The starting design was a nanobody (VHH) modelled against an arginine-rich, largely helical face of an ATP-binding protein from Streptosporangiales, possibly a single domain of it. All structures and binding outcomes here were computed, not measured.

Target sequence: MSRSESLAAFLRVQAWRRLDRVESNDDGRNARSALALLDTAAYAACLPDDDPLILMLDEAGCYGPLGCEEFDPGEAATRLIRRWEGGEPHELLLAIPSVIAASG

Starting nanobody: EVKLVESGGGLVQPGGSLRLSCAASGRNVEFFAMGWYRQTPGKQRDLVAGIDDIGGTEYGDSVKGRFTISRDNTKNTVYLQMNSLKPEDTAVYYCAASSWDTLDDESGQYWGQGTQVTVSS

In silico complex, binder last:
Amino acid sequence: MSRSESLAAFLRVQAWRRLDRVESNDDGRNARSALALLDTAAYAACLPDDDPLILMLDEAGCYGPLGCEEFDPGEAATRLIRRWEGGEPHELLLAIPSVIAASG
Amino acid sequence: EVKLVESGGGLVQPGGSLRLSCAASGRNVEFFAMGWYRQTPGKQRDLVAGIDDIGGTEYGDSVKGRFTISRDNTKNTVYLQMNSLKPEDTAVYYCAASSWDTLDDESGQYWGQGTQVTVSS
């Protein structure tokens, strides 16, 4: 699995987690977040592995060492991703390194 | 549908301690944000403590260092340990839960009936 495919898969897992939380009285919040994450996953799936965004995420430590390409951004970035409610797909990806650095 | 039942409130002297419990039923709330609000008559409910879906905690400024929120997912219950209680902590304490990852200052999807805490000498 490429780095871009691994990122997209991670985002889809978070979107499905969000869909499992949909409640009639949640003001649509869980569904909006799920759709935003799926939108970001679709965006990420189209990125080549040498895209500046993928390289930036690699530099932030979001991919494992020694040929591991599985996206794993850590707890702080996972919280950011899980709580994403909307915005442009690239904005979420750009925010990840900042959150990792701030938690560090 | 989630039902929340608080317990553990009461009368205590300044400097004392209480432990509030909030038992959830109707659905597993393991990954819900849960927390405690308090309200005095004529005022809005204030967030006292929140615990997010992965264990991150947040506290109101006036209770930091004195109160501790925790959860026991095997009992579907959240706790508030209140130490070094002051008269200004006197309020009705409400348990709240949300299917979102955190509680907002003024919102929760589900609420308990409240339990009275009175700190008086």

Numbering runs sequentially along each chain rather than by an antibody scheme, and residues belong to the binder unless identified as the target's.

The third binding loop, CDR3, supplied much of the interface. Its Trp100 rested against target Arg18, Arg29, Asn30, Ser33, Arg83 and Glu85. Asp101 and Asp104 formed salt bridges with target arginines, as did Asp52 and Asp53 in CDR2, while Arg27 in CDR1 paired with target Glu23. This design was the first incumbent, the best so far, on which mutations were tried until a variant displaced it.

## Step 1: Position 100

Mutating tryptophan 100 to valine was disfavored by the calculation, and the starting design stayed. The variant could not be placed reliably on the target, leaving its contacts unknown. Valine was probably too small to cover the surface that the indole ring had spanned.

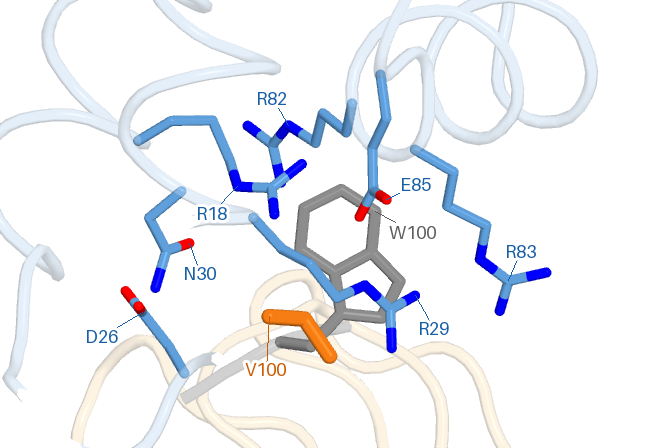
Tryptophan 100 (gray, old) to valine (orange, new), with target residues including Arg18, Arg29 and Arg83 in blue. Throughout, dashed lines are the polar contacts of just the one model drawn; the discussion ignores those that don't recur across predictions.

## Step 2: Positions 31 and 102

With phenylalanine 31 to tyrosine and threonine 102 to lysine, the design was predicted to bind better and became the incumbent. In CDR1, Tyr31 kept the backbone hydrogen bond to target Arg21 and added packing against it. In CDR3, Lys102 touched target Arg83 as threonine had, but brought like charges together. The added packing may have outweighed that repulsion, though neither mutation was tested alone.

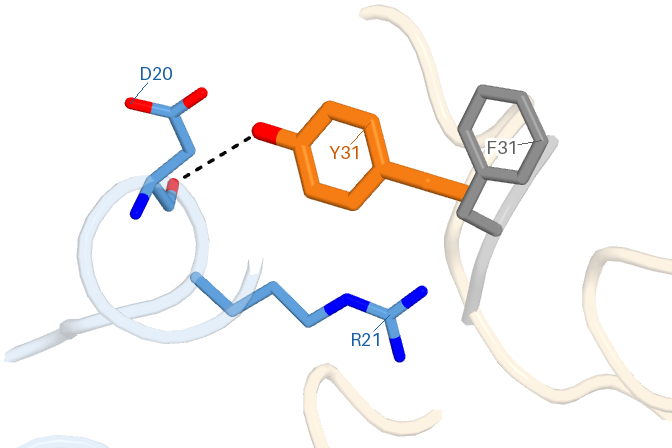
Phenylalanine 31 to tyrosine, beside target Asp20 and Arg21.

## Step 3: Positions 29, 32 and 54

The calculation favored valine 29 to isoleucine, phenylalanine 32 to tyrosine and isoleucine 54 to methionine, and all were carried forward. Ile54 had touched only target Arg79, whereas the longer, flexible methionine lay along the target helix against Glu75, Thr78, Arg79 and Arg82. Tyr32 newly grazed target Glu23, position 29 still made no lasting contact, and Asp101 lost its salt bridge to target Arg21. Broader packing was a plausible but unisolated cause.

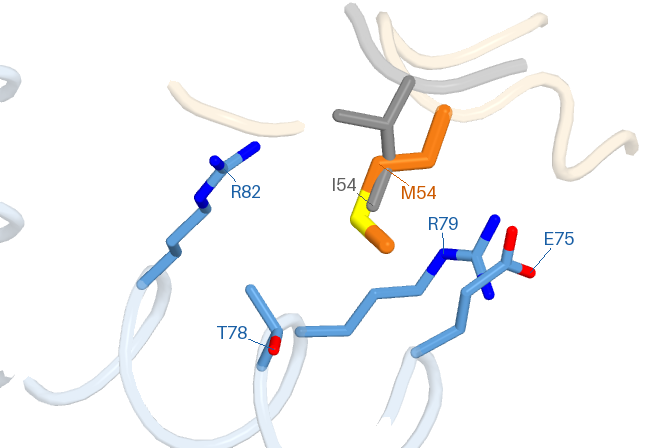
Isoleucine 54 to methionine, with target Glu75, Thr78, Arg79 and Arg82.

## Step 4: Positions 99 and 102

A variant combining serine 99 to aspartate and lysine 102 to glutamate was predicted to bind far worse than the incumbent. Ser99 had hydrogen-bonded to target Glu23 and Asn30. Aspartate made backbone hydrogen bonds but set its negative charge beside target Asp26, a likely repulsion. Glu102 lost contact with target Arg83 despite their opposite charges.

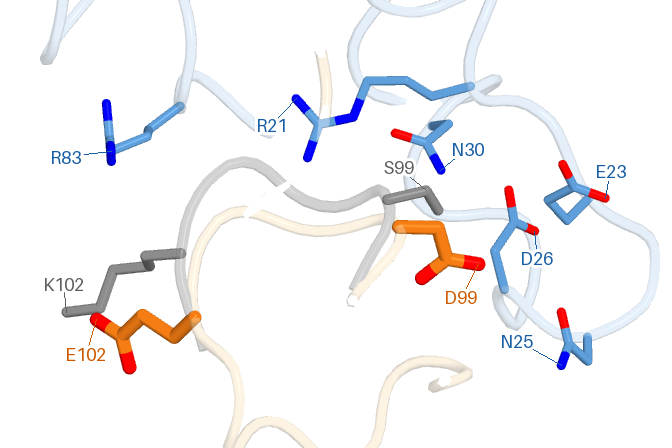
Serine 99 to aspartate and lysine 102 to glutamate, with target Asp26, Asn30 and Arg83.

## Step 5: Position 100

Tryptophan 100 to glutamate was strongly disfavored by the calculation. Glutamate formed a salt bridge with target Arg29, but gave up the ring's other packing and sat near the like charge of target Glu85. An ion pair apparently could not replace a broad aromatic surface.

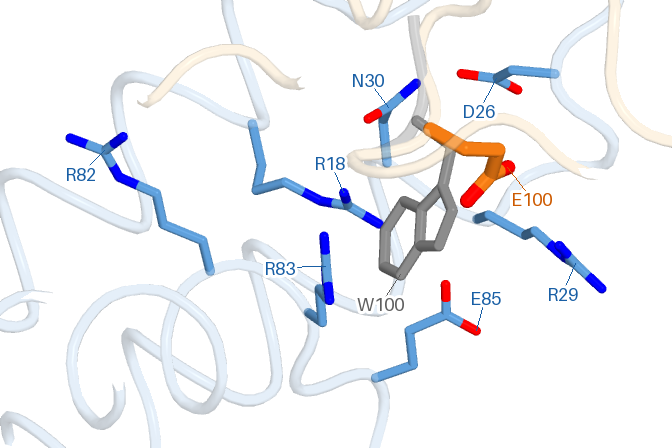
Tryptophan 100 to glutamate, with target Arg29, Arg83 and Glu85.

## Step 6: Position 32

Changing tyrosine 32 to lysine gave a design predicted to bind much worse. A glancing contact with target Glu23 became a salt bridge, but Ser99 lost its side-chain hydrogen bonds to target Glu23 and Asn30, and Asp101 stopped packing against target Arg83. Lysine may have competed for a partner already in use.

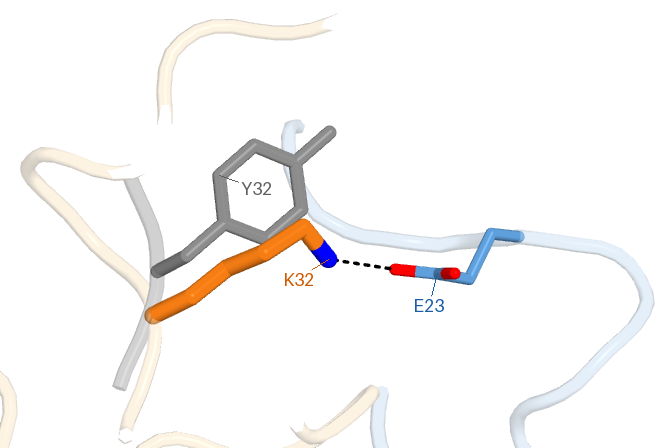
Tyrosine 32 to lysine, beside target Glu23.

## Step 7: Positions 53 and 104

Together, aspartate 53 to asparagine and aspartate 104 to glycine were heavily disfavored by the calculation. Asp53 had paired with target Arg17 and Arg82, while neutral asparagine only brushed target Arg21 and Arg82. Gly104 gave up the salt bridge to target Arg29. Removing two acids from this positive surface probably cost attraction, in unknown shares.

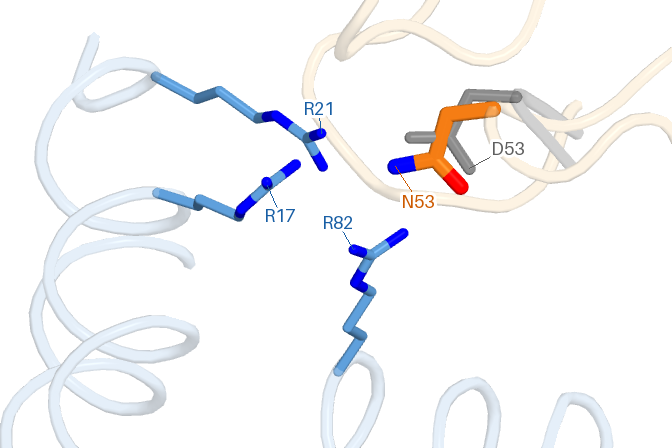
Aspartate 53 to asparagine, with target Arg17, Arg21 and Arg82.

## Step 8: Positions 53 and 99

The design carrying aspartate 53 to threonine and serine 99 to methionine was predicted to bind far worse. No dependable model of the complex emerged. On chemistry alone, threonine lacked the charge for Asp53's salt bridges, and methionine put bulk where a small hydroxyl had made hydrogen bonds.

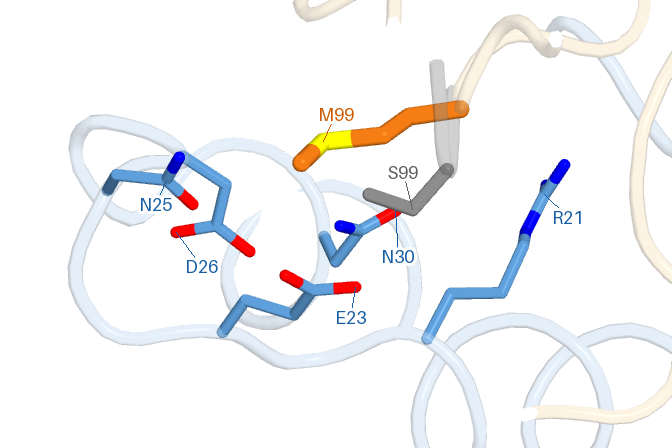
Serine 99 to methionine, with target Arg21, Glu23 and Asn30.

## Step 9: Positions 54 and 100

The calculation strongly disfavored methionine 54 to phenylalanine with tryptophan 100 to serine. Both original side chains had packed broadly, but the variant's placement was too uncertain to show what replaced those contacts or which mutation mattered more.

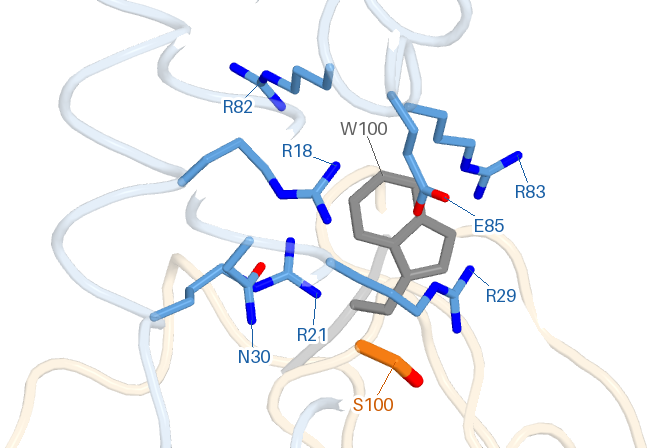
Tryptophan 100 to serine, with target Arg18, Arg29 and Arg83.

## Step 10: Position 101

With aspartate 101 to proline, the nanobody was predicted to bind better, and it replaced the incumbent from step 3. Aspartate had formed salt bridges with target Arg17, Arg18 and Arg83, whereas proline packed against target Arg18, Arg82 and Arg83. Gln109 gained hydrogen bonds to target Glu23 and Asn25, while Ser99 lost its bond to that glutamate. Arginine offers a hydrocarbon stem as well as a charge, which may have suited proline's ring. Proline may also have stiffened CDR3.

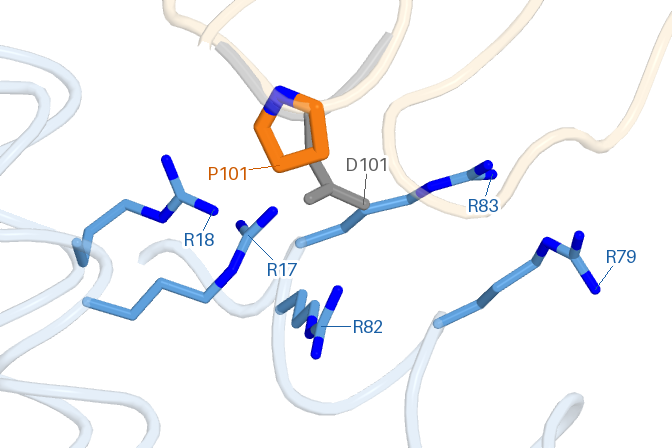
Aspartate 101 to proline, with target Arg17, Arg18, Arg82 and Arg83.

## Step 11: Positions 52 and 104

Against the new incumbent, aspartate 52 to glutamine plus aspartate 104 to glutamate was predicted to bind much worse. Position 52 traded salt bridges with target Arg79 and Arg83 for a hydrogen bond to the latter. Glu104 kept the bridge to target Arg29, so the lost charge at 52 seemed the likelier cause, though it was not isolated.

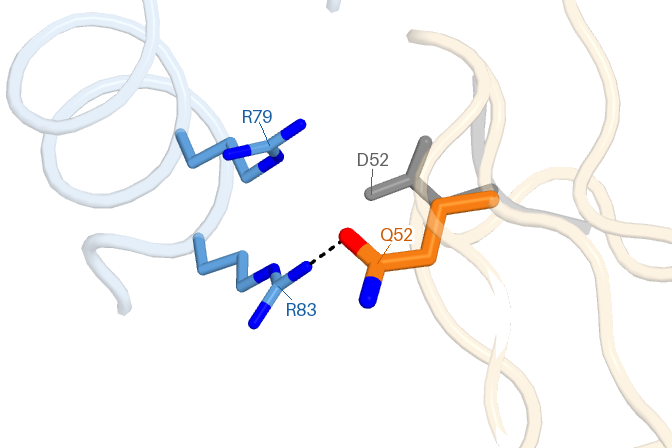
Aspartate 52 to glutamine, beside target Arg79 and Arg83.

## Step 12: Positions 31, 100 and 101

Tyrosine 31 to phenylalanine, tryptophan 100 to leucine and proline 101 to aspartate were, as a set, strongly disfavored by the calculation. Phe31 still touched target Arg21, and Asp101 recovered salt bridges with target Arg17 and Arg18. Leucine reached only target Arg29 and Asn30. Its smaller footprint and the reversal of step 10 probably both contributed.

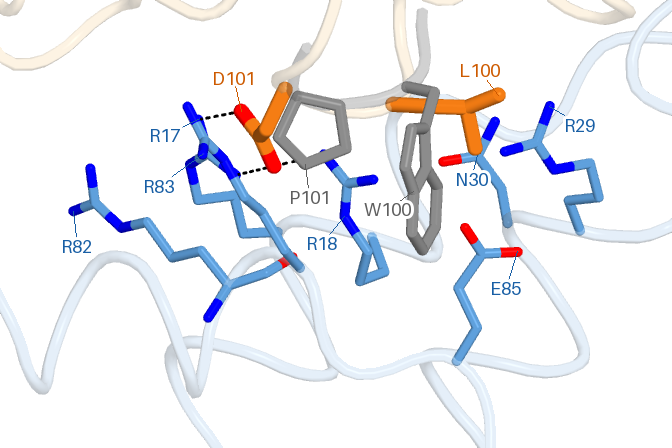
Tryptophan 100 to leucine and proline 101 to aspartate, with target Arg17, Arg18, Arg29 and Asn30.

## Step 13: Position 53

After mutation of aspartate 53 to tyrosine, the design was predicted to bind far worse. The ring leaned on target Arg82, but the salt bridges to target Arg17 and Arg82 disappeared. This single mutation suggested that packing could not substitute for charge here as it had at position 101.

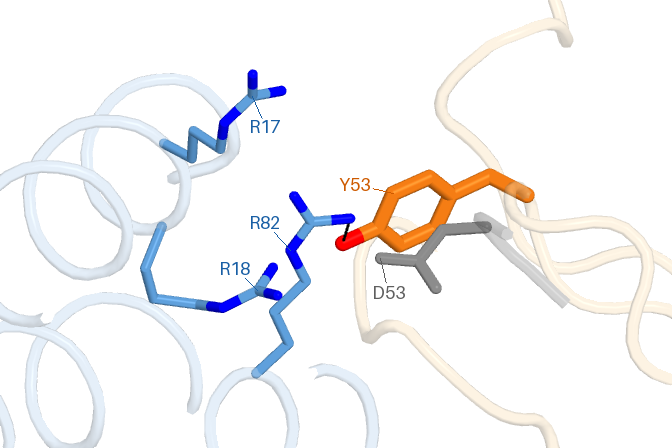
Aspartate 53 to tyrosine, with target Arg17, Arg18 and Arg82.

## Step 14: Positions 30, 99 and 104

The calculation heavily disfavored the combination of glutamate 30 to aspartate, serine 99 to leucine and aspartate 104 to tyrosine. Position 30 lost a faint contact with target Arg21. Leu99 preserved packing but not serine's hydrogen bonds to target Arg21 and Asn30, and Tyr104 met target Arg29 without a salt bridge. Arg27, Tyr32 and Gln109 also lost polar links to target Glu23, suggesting a wider disturbance.

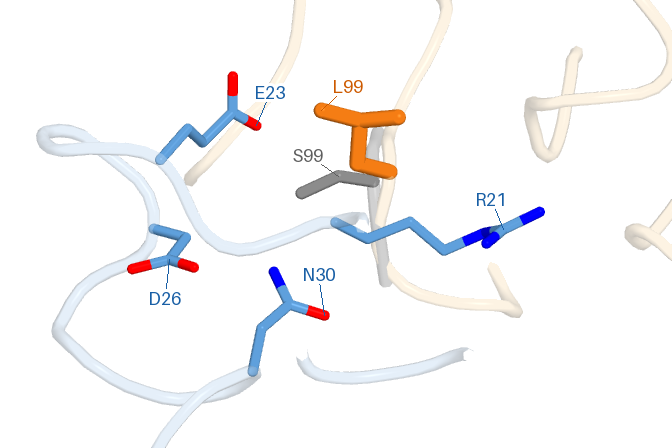
Serine 99 to leucine, with target Arg21, Glu23 and Asn30.

## Step 15: Positions 52 and 104

Aspartate 52 to tyrosine with aspartate 104 to glycine was predicted to bind much worse. Tyr52 only skimmed target Arg83 and Gly104 made no stable contact, so their salt bridges to target Arg79, Arg83 and Arg29 were gone. Met54 also slipped off target Arg79. As in step 7, lost charge pairing was the likely explanation.

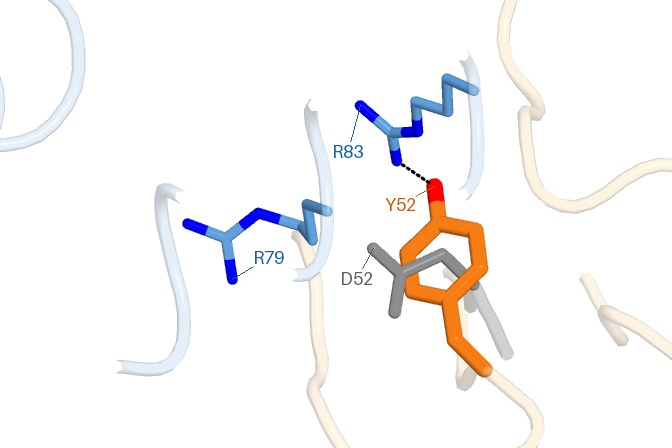
Aspartate 52 to tyrosine, beside target Arg79 and Arg83.

## Step 16: Positions 52, 56 and 100

Combining aspartate 52 to asparagine, glycine 56 to serine and tryptophan 100 to serine was strongly disfavored by the calculation. This removed a salt-bridging acid and the indole ring, and enlarged a residue that had grazed target Arg79. Without a trustworthy placement, contacts could not explain the result.

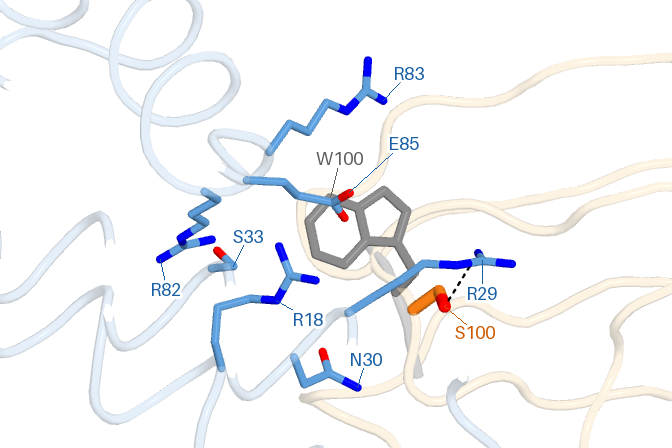
Tryptophan 100 to serine, with target Arg18, Arg29, Ser33 and Arg83.

## Step 17: Positions 55 and 110

With glycine 55 to proline and tyrosine 110 to glycine, the design was predicted to bind worse. In CDR2, position 55 remained in marginal contact with target Arg79. In CDR3, Gly110 lost tyrosine's hydrogen bond and packing with target Glu23, and Gln109 lost its bonds to target Glu23 and Asn25. The tyrosine may have supported this edge of the interface.

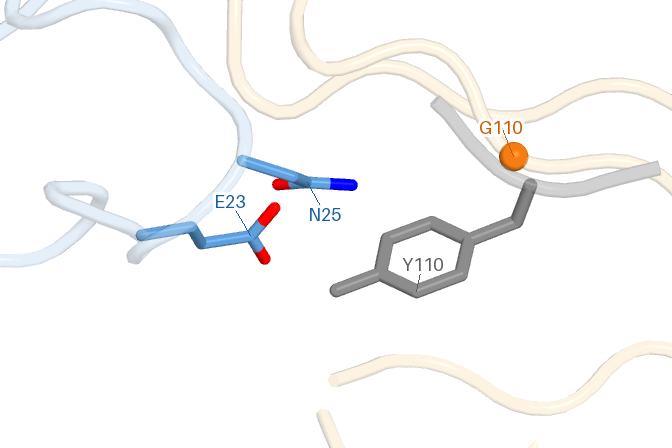
Tyrosine 110 to glycine, beside target Glu23 and Asn25.

## Step 18: Positions 99, 100 and 109

Serine 99 to leucine, tryptophan 100 to glycine and glutamine 109 to leucine were jointly disfavored by the calculation, by a wide margin. Leu99 made only fleeting contacts, Gly100 offered just a backbone hydrogen bond to target Arg21, and Leu109 let go of target Glu23, Asn25 and Asp26. Much of CDR3's modelled grip was lost at once.

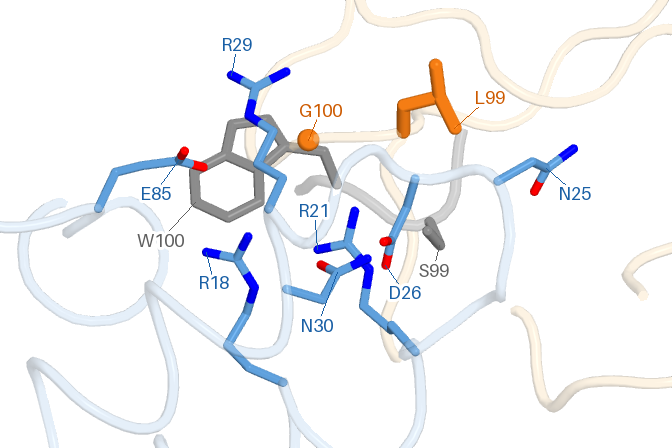
Tryptophan 100 to glycine and serine 99 to leucine, with target Arg21, Arg29 and Asn30.

## Step 19: Position 100

Mutating tryptophan 100 to aspartate gave a variant predicted to bind far worse. Like glutamate earlier, aspartate paired with target Arg29 but lay near target Glu85 and surrendered most of the packing. Asp104 lost its own bridge to that arginine, so the new acid seemed merely to have displaced an existing one.

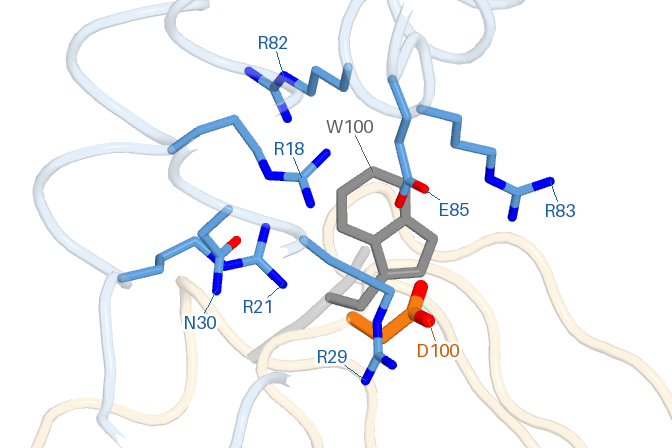
Tryptophan 100 to aspartate, with target Arg29, Arg83 and Glu85.

## The resulting design

The incumbent from step 10 was the best overall and was predicted to bind far better than the start. It carried Ile29, Tyr31, Tyr32, Met54, Pro101 and Lys102.

Final nanobody: EVKLVESGGGLVQPGGSLRLSCAASGRNIEYYAMGWYRQTPGKQRDLVAGIDDMGGTEYGDSVKGRFTISRDNTKNTVYLQMNSLKPEDTAVYYCAASSWPKLDDESGQYWGQGTQVTVSS

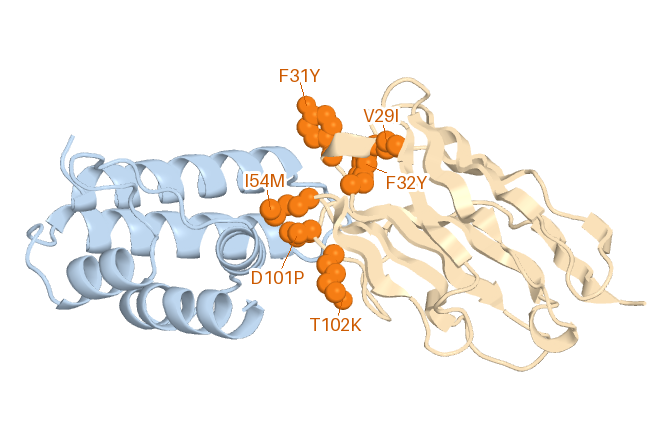
The final complex, with the target pale blue, the binder pale orange and side chains that differ from the start as orange spheres.

The predictions favored tryptophan at position 100, where every variant with a replacement fared worse, and acids at 52, 53 and 104 to meet the target's arginines, although only 53 was tested alone among those three. They also favored packing against arginines, through proline at 101 and, within combined mutations, methionine at 54 and tyrosine at 31. Around the target's Glu23 loop, the preferred design kept a small, polar serine at 99 and polar contacts from Arg27, Tyr32, Gln109 and Tyr110.

The calculations argued against shrinking position 100, neutralizing those three acids, placing bulk or charge at 99, and putting lysine at 32. New salt bridges were not favored when they came at the cost of broad packing or established hydrogen bonds.